# Side-chain changes in a minibinder for a Gins51 C-terminal domain-containing protein

The target was a Gins51 C-terminal domain-containing protein from the TACK group, possibly a single domain of it.

Target sequence: MENGFYEEAKKLIARMREEAERSSDVMAEILRREADICEELLSKIARIRALKRIIAGTLNEAPEDERRAIEGRKEEIKVEKRRRLAQVMFIKSAPSIVGEDLKVYGPFKAGDVALMPRANAEALEKKGIVEVVD

Starting binder sequence: MKKKRRFFEKELRELRYELREIKEPFKDRGDILKKYKKDNGDNPEFDKVFKIHVKFFKILKKFKF

Computed backbone of the complex, before any changes:
């Protein structure tokens, strides 16, 4: 049942966010990022399936999630173009860090330029370690 | 009409590429979490995250798109 798929997936995403509220700072970041990735996956799956139905002429038979994925497409595309990665210049040296994407970044020296998840870049900017230079 | 169909087909190919670029790192997160769980033993927080990750991955694998 295709409606069951979306409902089950959305329940798991909600559970990730609920668990993040009960978790330590590191685990909360991991869970929130996991939920964001899952939402993006689900959104793109719904859009892909909606487009397949448009091409096949069967959109009226689609689950509500798939029909809604097309209705806001242009505005969502405009918002979606905002980059998840940020370009930064290091003001101070920094050791290797694990990003919210679970990748290792660094180590870095003052003057280095790097691309990293925006959430990590913003945290470092607040600490005065980098400047975002997008 | 044929012009609109080609437009939708192009957009579908682009979305499938974008989906794969998210899906592969998502799969890698599972491997990293599994290794982290082994290295840190019985950590209830990591067990919860890993179980939820696996459940979501199984849902993705069952669904053809």
């Amino acid at each position: 049942m295709e409606n069951g798929f979306y409902e089950e997936a959305k329940k798991l995403i909600a559970r990730m966010r609920e668990e993040a509220e009960r978790s330590s700072d590191v685990m909360a970041e991991i869970l929130r990022r996991e939920a964001d990735i899952c939402e993006e996956l689900l959104s793109k799956i719904a859009r892909i399936r909606a487009l397949k139905r448009i091409i096949a002429g069967t959109l009226n038979e689609a689950p509500e999630d798939e029909r809604r994925a097309i209705e806001g497409r242009k505005e969502e595309i405009k918002v979606e173009k905002r980059r998840r990665l940020a370009q930064v210049m290091f003001i101070k040296s920094a050791p290797s860090i694990v990003g919210e994407d679970l990748k290792v970044y660094g180590p870095f020296k003052a003057g280095d330029v790097a691309l990293m998840p925006r959430a990590n870049a913003e945290a470092l900017e607040k600490k005065g370690i980098v400047e975002v230079v997008d | 009409m044929k012009k609109k169909r080609r437009f939708f087909e192009k957009e579908l190919r682009e979305l499938r590429y974008e989906l794969r670029e998210i899906k592969e790192p998502f799969k890698d997160r599972g491997d990293i979490l599994k290794k982290y769980k082994k290295d840190n033993g019985d950590n209830p927080e990591f067990d919860k995250v890993f179980k939820i990750h696996v459940k979501f991955f199984k849902i993705l694998k069952k669904f053809k798109f």

All structures and effects on binding described here were predicted by computation, and none was measured.

## Along the binder's two helices

The starting binder served as the template, the best design so far against which each variant was compared. I22Y rendered it less sticky toward the target in the prediction. I22, in binder helix 1, lay against target E40, L41 and K44. Tyrosine kept these neighbors and added a hydrogen bond to E40. Elsewhere, however, binder L19 lost target L41, binder R29 lost its hydrogen bond to the backbone of target E100, and binder I32 left target L102. The larger ring may have disturbed the surrounding fit by more than its new bond could repay.

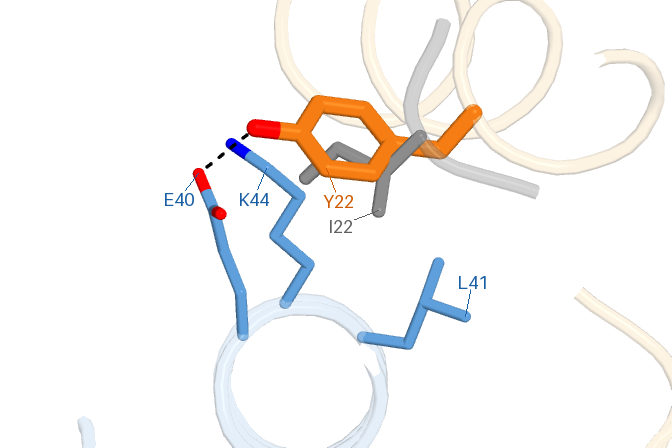
I22Y beside target E40, L41 and K44, with the old binder laid onto the new pose, the old side chain in gray, the new one in orange and target residues in blue. These views use one predicted model apiece and draw its polar contacts as dashes; the description keeps to bonds found in a majority of the models.

E45L, in binder helix 2, weakened predicted binding. The glutamate had rested on target M27, whereas leucine met target R15, E19 and L31, and the binder shifted its pose. Binder R29 gained packing against target R33 and E34, but in helix 1, L19 lost target L41 and I45, and I22 lost target E40. A new hydrophobic contact on one helix apparently came at the expense of packing on the other.

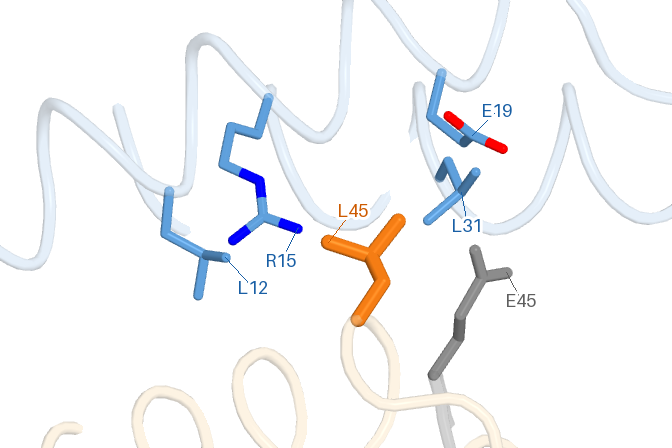
E45L near target R15, E19 and L31, with the old binder laid onto the new pose.

## The binder's N-terminal end

When F8P was made, predicted binding stayed about where it was. F8, early in helix 1, covered target L51, I54 and I55, while proline reached only I55. Binder L15 took up contact with target L51 as binder L12 lost it. The salt bridge from binder E11 to target R47 and the hydrogen bond from binder R5 to the backbone of target I55 also disappeared. Proline usually disrupts a helix, so its tolerance suggested that this end contributed less than its contacts implied. The template kept F8.

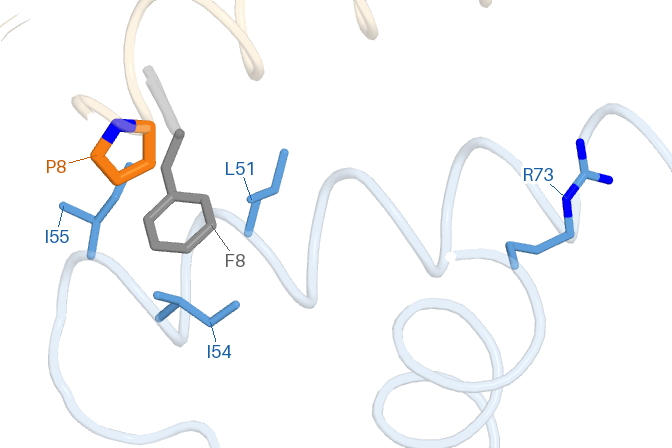
F8P with target L51, I54, I55 and R73.

K2N pushed predicted binding upward, and this variant became the template. Neither residue at this position, near the tip of helix 1, touched the target consistently. Farther away, binder K23 gained contact with target L41 and binder F56 with target M16, while the backbone hydrogen bond made by binder R5 was lost. Removing a positive charge from a lysine-rich stretch might have eased repulsion, but no direct contact explained the gain.

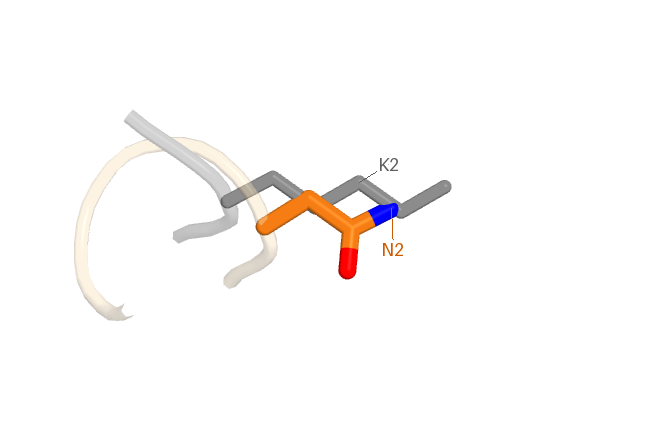
K2N, with no target residue close enough to be drawn.

## Aromatic side chains around target C38

With F26I, predicted recognition of the target deteriorated sharply. F26, in the later part of helix 1, spread its ring over target I37, C38 and L41. Isoleucine retained only L41. Nearby, binder L19, K23 and R29 lost target I45, L41 and I37, respectively, and new contacts by binder R5, E9 and E45 did not compensate. Both side chains are hydrophobic, so the likely difference was the reach and flat face of the ring.

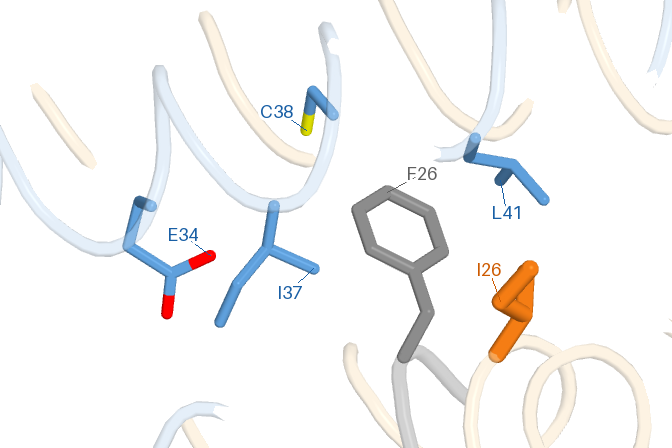
F26I with target E34, I37, C38 and L41.

The F56Y change seemed to do little to predicted binding. F56, in helix 2, sat among target A9, L12, I13, M16 and C38. Tyrosine preserved that packing and added a hydrogen bond to the backbone of C38, while binder R16, L60 and F63 picked up contacts of their own. A hydroxyl must give up water to enter a hydrophobic site, and this cost may have canceled the value of its bond. F56 remained in the template.

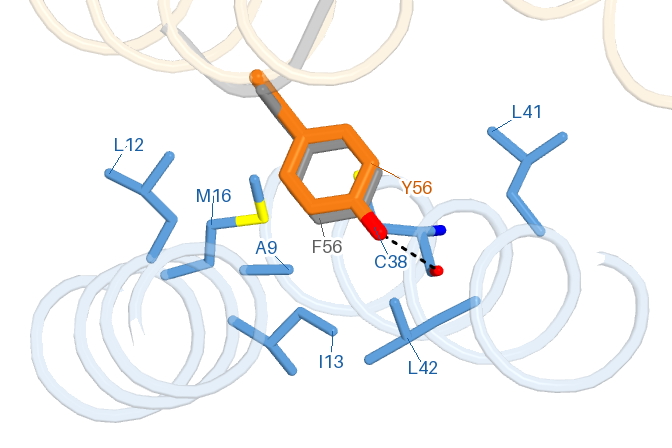
F56Y among target A9, L12, I13, M16, C38, L41 and L42.

F26Q left the binder far less sticky in the prediction. Of the target residues under the ring, glutamine kept I37 and lost C38 and L41. Binder R29 also lost its packing on target I37 and L102 and its hydrogen bond to the backbone of target E100. Gains elsewhere, including binder F57 against target L41, did not make up for this. Like isoleucine, the polar amide covered less of the patch, suggesting that the ring both filled this site and helped position R29.

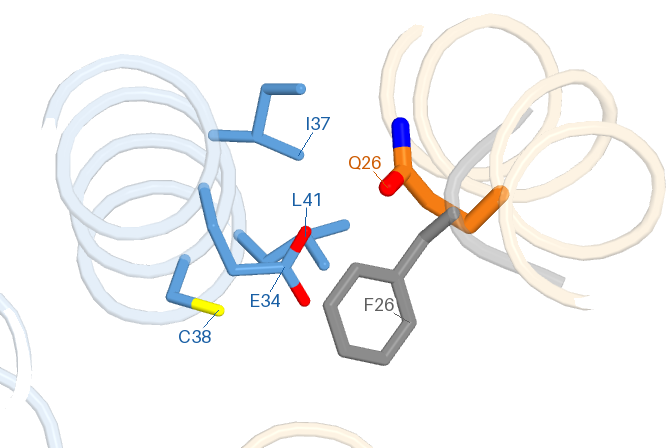
F26Q with target E34, I37, C38 and L41.

## The early turns of helix 1

F7S in the binder left predicted binding essentially as it was. Neither phenylalanine nor serine made a lasting contact with the target. Binder R5 regained its hydrogen bond to the backbone of target I55, and binder F46 reached target I30, without clear benefit. An aromatic ring that stayed off the interface appeared dispensable, though the change was not carried forward.

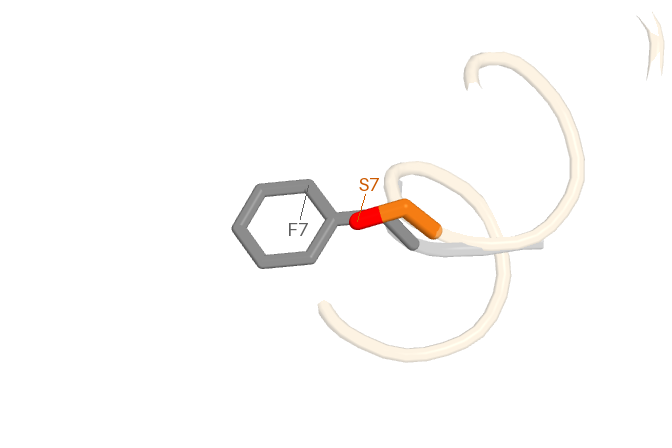
F7S, with no target residue within drawing range.

On making E9L, predicted binding stayed put. Binder E9 only grazed target I55, and leucine settled against it more fully, as suits a pair of hydrophobic side chains. The R5 hydrogen bond returned and binder K48 packed against target E19, while binder K23 lost target L41. Extra packing at this edge seemed to be worth little, and the template kept E9.

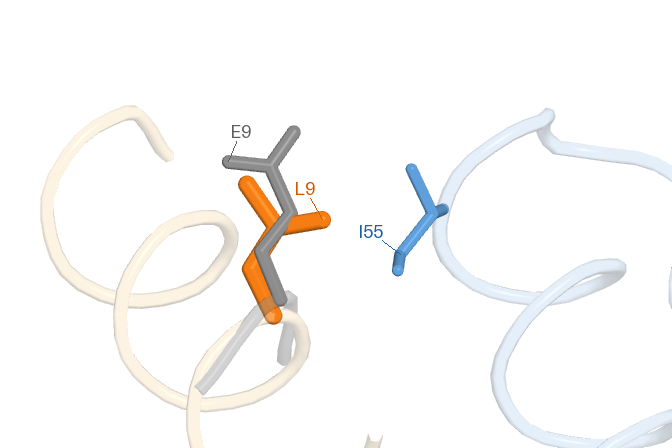
E9L beside target I55.

L12I moved predicted binding upward and was adopted into the template alongside K2N. Binder L12 had touched target I48, L51 and K52, and isoleucine kept L51 and K52. Binder L19 also lost target I48, but binder R16 now lay against it. Binder F63 gained target E2, while binder K23 lost target L41 and binder I59 lost target L12. Isoleucine branches closer to the backbone than leucine and may have seated the helix differently, although the contacts alone did not account for the improvement.

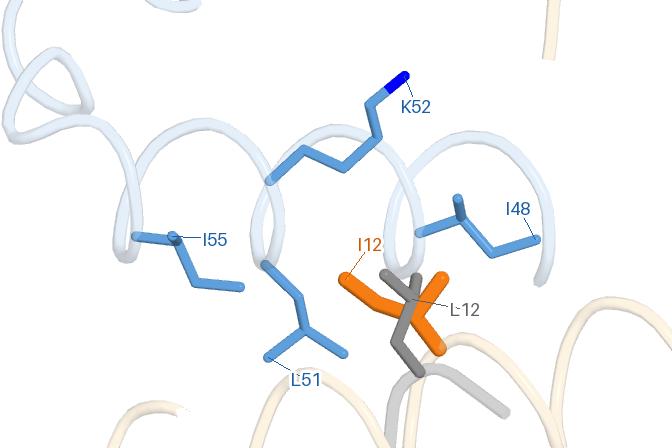
Binder L12I with target I48, L51, K52 and I55.

With K4V, recognition of the target was predicted to deteriorate. Neither side chain at this early helix 1 position had a stable target contact, and no contacts changed elsewhere to explain the result. Valine favors helices less than lysine does, which might have mattered. Since K2N had also removed a lysine, shedding positive charge here was evidently no general recipe. K4 was retained.

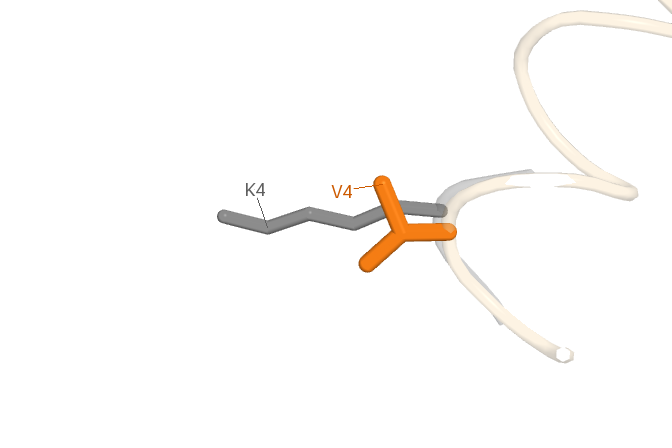
K4V, with no target residue near enough to appear.

## The middle of the interface, from target M16 to K44

The P25I change appeared to make little difference to predicted binding. P25, in helix 1, had no regular contact with the target, and isoleucine only brushed target I37. Its neighbor, binder F26, lost a contact with target E34 that was present in this template. The position seemed too peripheral for a hydrophobic side chain to add much, and proline stayed.

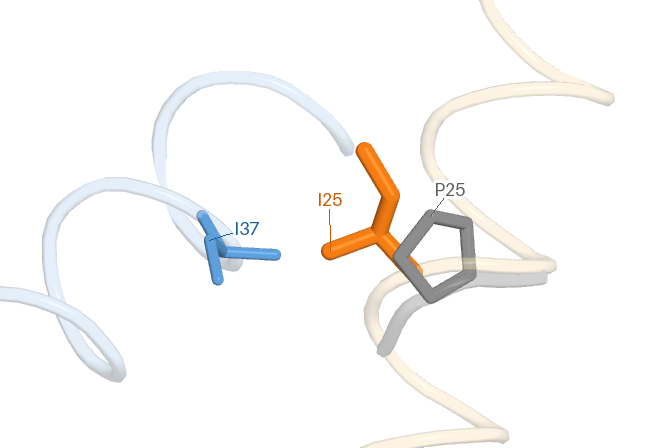
P25I near target I37.

V49Y rendered the binder much less sticky in the model. V49, in helix 2, fitted against target M27 and L31. Tyrosine left M27, lay against target I30, L31 and E34, and formed a hydrogen bond to E34. Meanwhile, binder R29 lost its hydrogen bond to the backbone of target I30 and its packing on target R33 and I37. The bulky ring probably intruded on the surface that R29 had occupied.

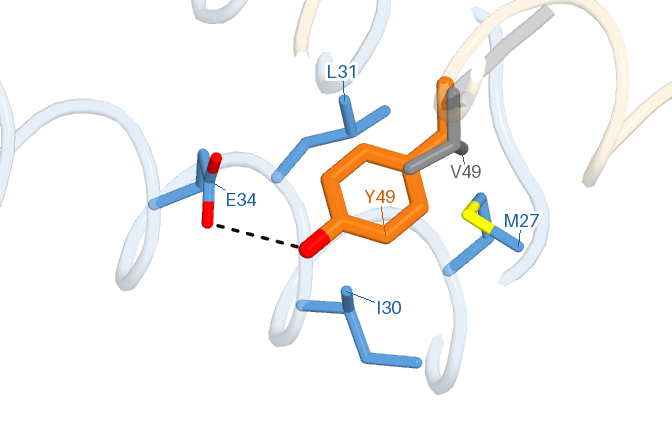
V49Y with target M27, I30, L31 and E34, the old binder laid onto the new pose.

I52A in the binder greatly weakened predicted binding. I52, in helix 2, rested on target R15 and M16, both of which offer long nonpolar stretches. Alanine made only faint contact with target L12 and M16. The contacts from binder R16 to target I48 and from binder F63 to target E2 also vanished. Trimming the side chain to a methyl group most likely left a gap in the interface.

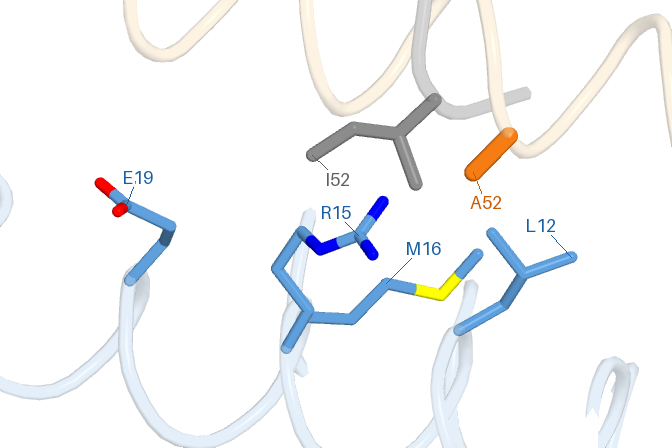
I52A with target L12, R15, M16 and E19.

When I22L was made, predicted binding went down. Leucine met the same target residues as isoleucine, E40, L41 and K44, and the only loss was binder R16 against target I48. These contacts offered little explanation. Because both a larger residue and an isomer had fared worse here, the particular shape of isoleucine may have suited the site.

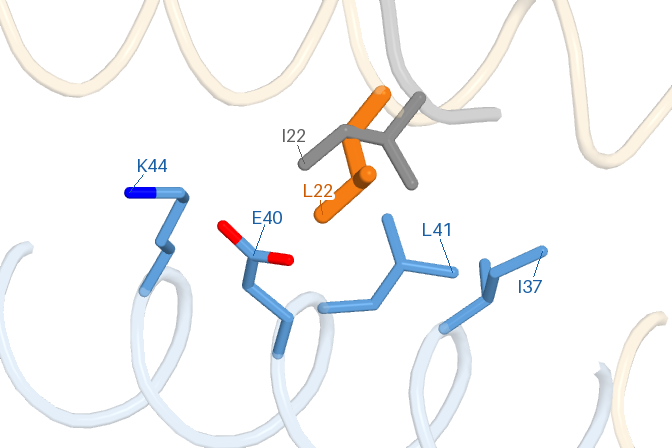
I22L with target I37, E40, L41 and K44.

G30T drove predicted binding steeply downward. Neither residue at this position, late in binder helix 1, held a contact with the target. Yet the adjacent R29 lost target R33 and I37, and binder F46 lost target M27, while binder E45 formed new contacts with target S23 and S24. Glycine permits tight packing and backbone angles that threonine resists, so the effect may have passed through the binder's own shape.

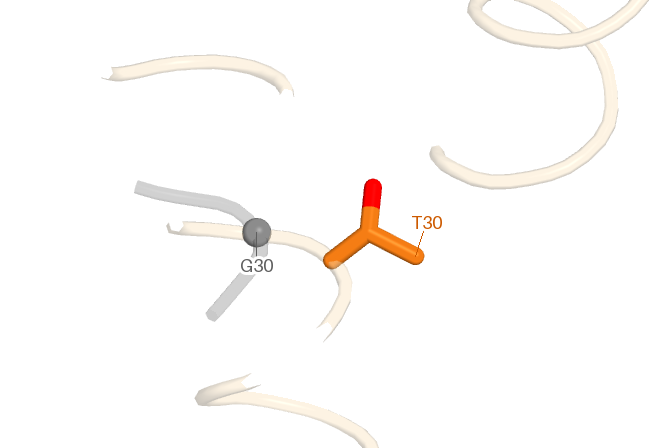
G30T, with no target residue close enough to be shown.

With H53A, predicted recognition of the target fell off severely. H53, in helix 2, lay against target E34 and formed a hydrogen bond to it. Alanine could do neither and just skimmed target M16. Binder R29 again lost its hydrogen bond to the backbone of target I30 and its packing on target R33 and I37, and new contacts by binder L15 and L60 did not offset this. Histidine probably provided a polar partner for E34 while supporting the arrangement around R29.

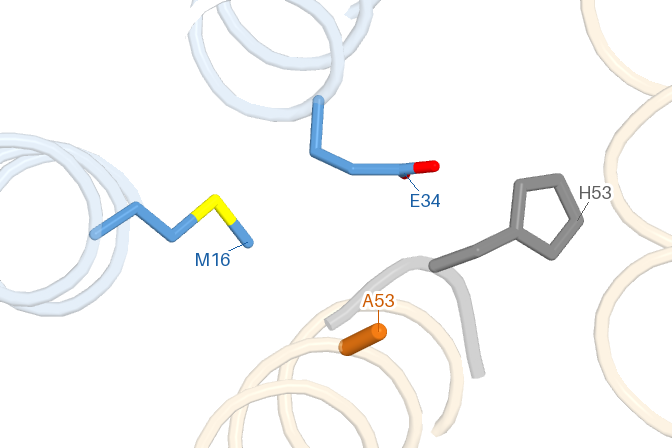
H53A with target M16 and E34.

The F26I change, now made in the template carrying both K2N and L12I, seemed to hurt predicted binding badly. The phenylalanine had covered target E34, I37, C38 and L41. Isoleucine kept I37 and L41 but lost E34 and C38, and binder R29 lost target I37. Every replacement tried at position 26 had thus lost C38 and loosened R29, supporting the inference that the site called for a broad ring.

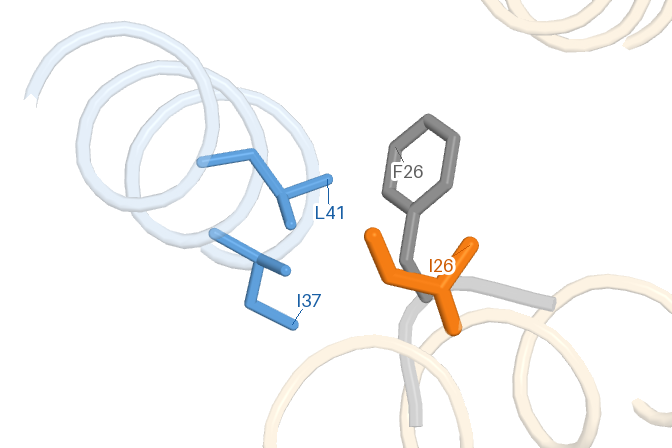
F26I with target I37 and L41, the old binder laid onto the new pose.

## The interface as a whole

The best design carried K2N and L12I. Its predicted binding was far better than that of the starting binder, and its interface was modelled with confidence.

Final binder sequence: MNKKRRFFEKEIRELRYELREIKEPFKDRGDILKKYKKDNGDNPEFDKVFKIHVKFFKILKKFKF

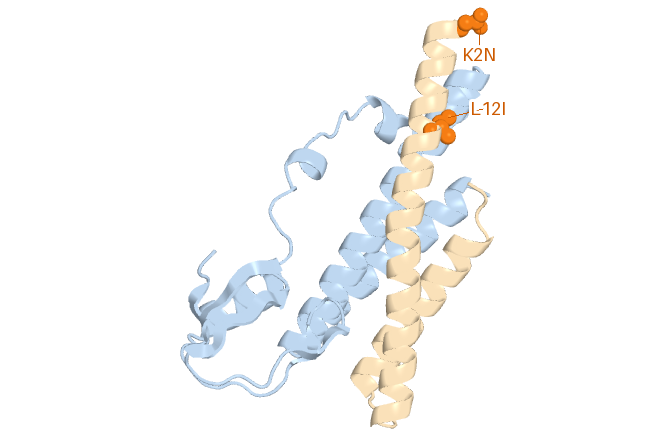
The final complex, with the target in pale blue, the binder in pale orange and the side chains changed by K2N and L12I as orange spheres.

The predictions favored a binder that covered the target's helices with closely fitted hydrophobic side chains. On binder helix 1, this meant the ring of F26 over target I37, C38 and L41, isoleucine at position 22 against target E40, L41 and K44, and isoleucine at position 12 against target L51 and K52. On helix 2, it meant a compact V49 at target M27 and L31, the bulk of I52 at target R15 and M16, and either phenylalanine or tyrosine at position 56.

The main polar site was target E34, which received a hydrogen bond from binder H53 and a salt bridge from binder R29. R29 was never changed itself, but it lost contacts in most of the steepest predicted declines. Away from direct contact, the predictions favored N2, K4 and G30 in the binder, while positions 7, 8, 9 and 25 tolerated the changes tried.

The predictions argued against shrinking binder F26, I52 or H53, putting leucine at position 22 or 45, and crowding position 22 or 49 with tyrosine. An added hydrogen bond was not enough in any tyrosine variant, and preserving the fit around target E34 to L41 appeared to matter more.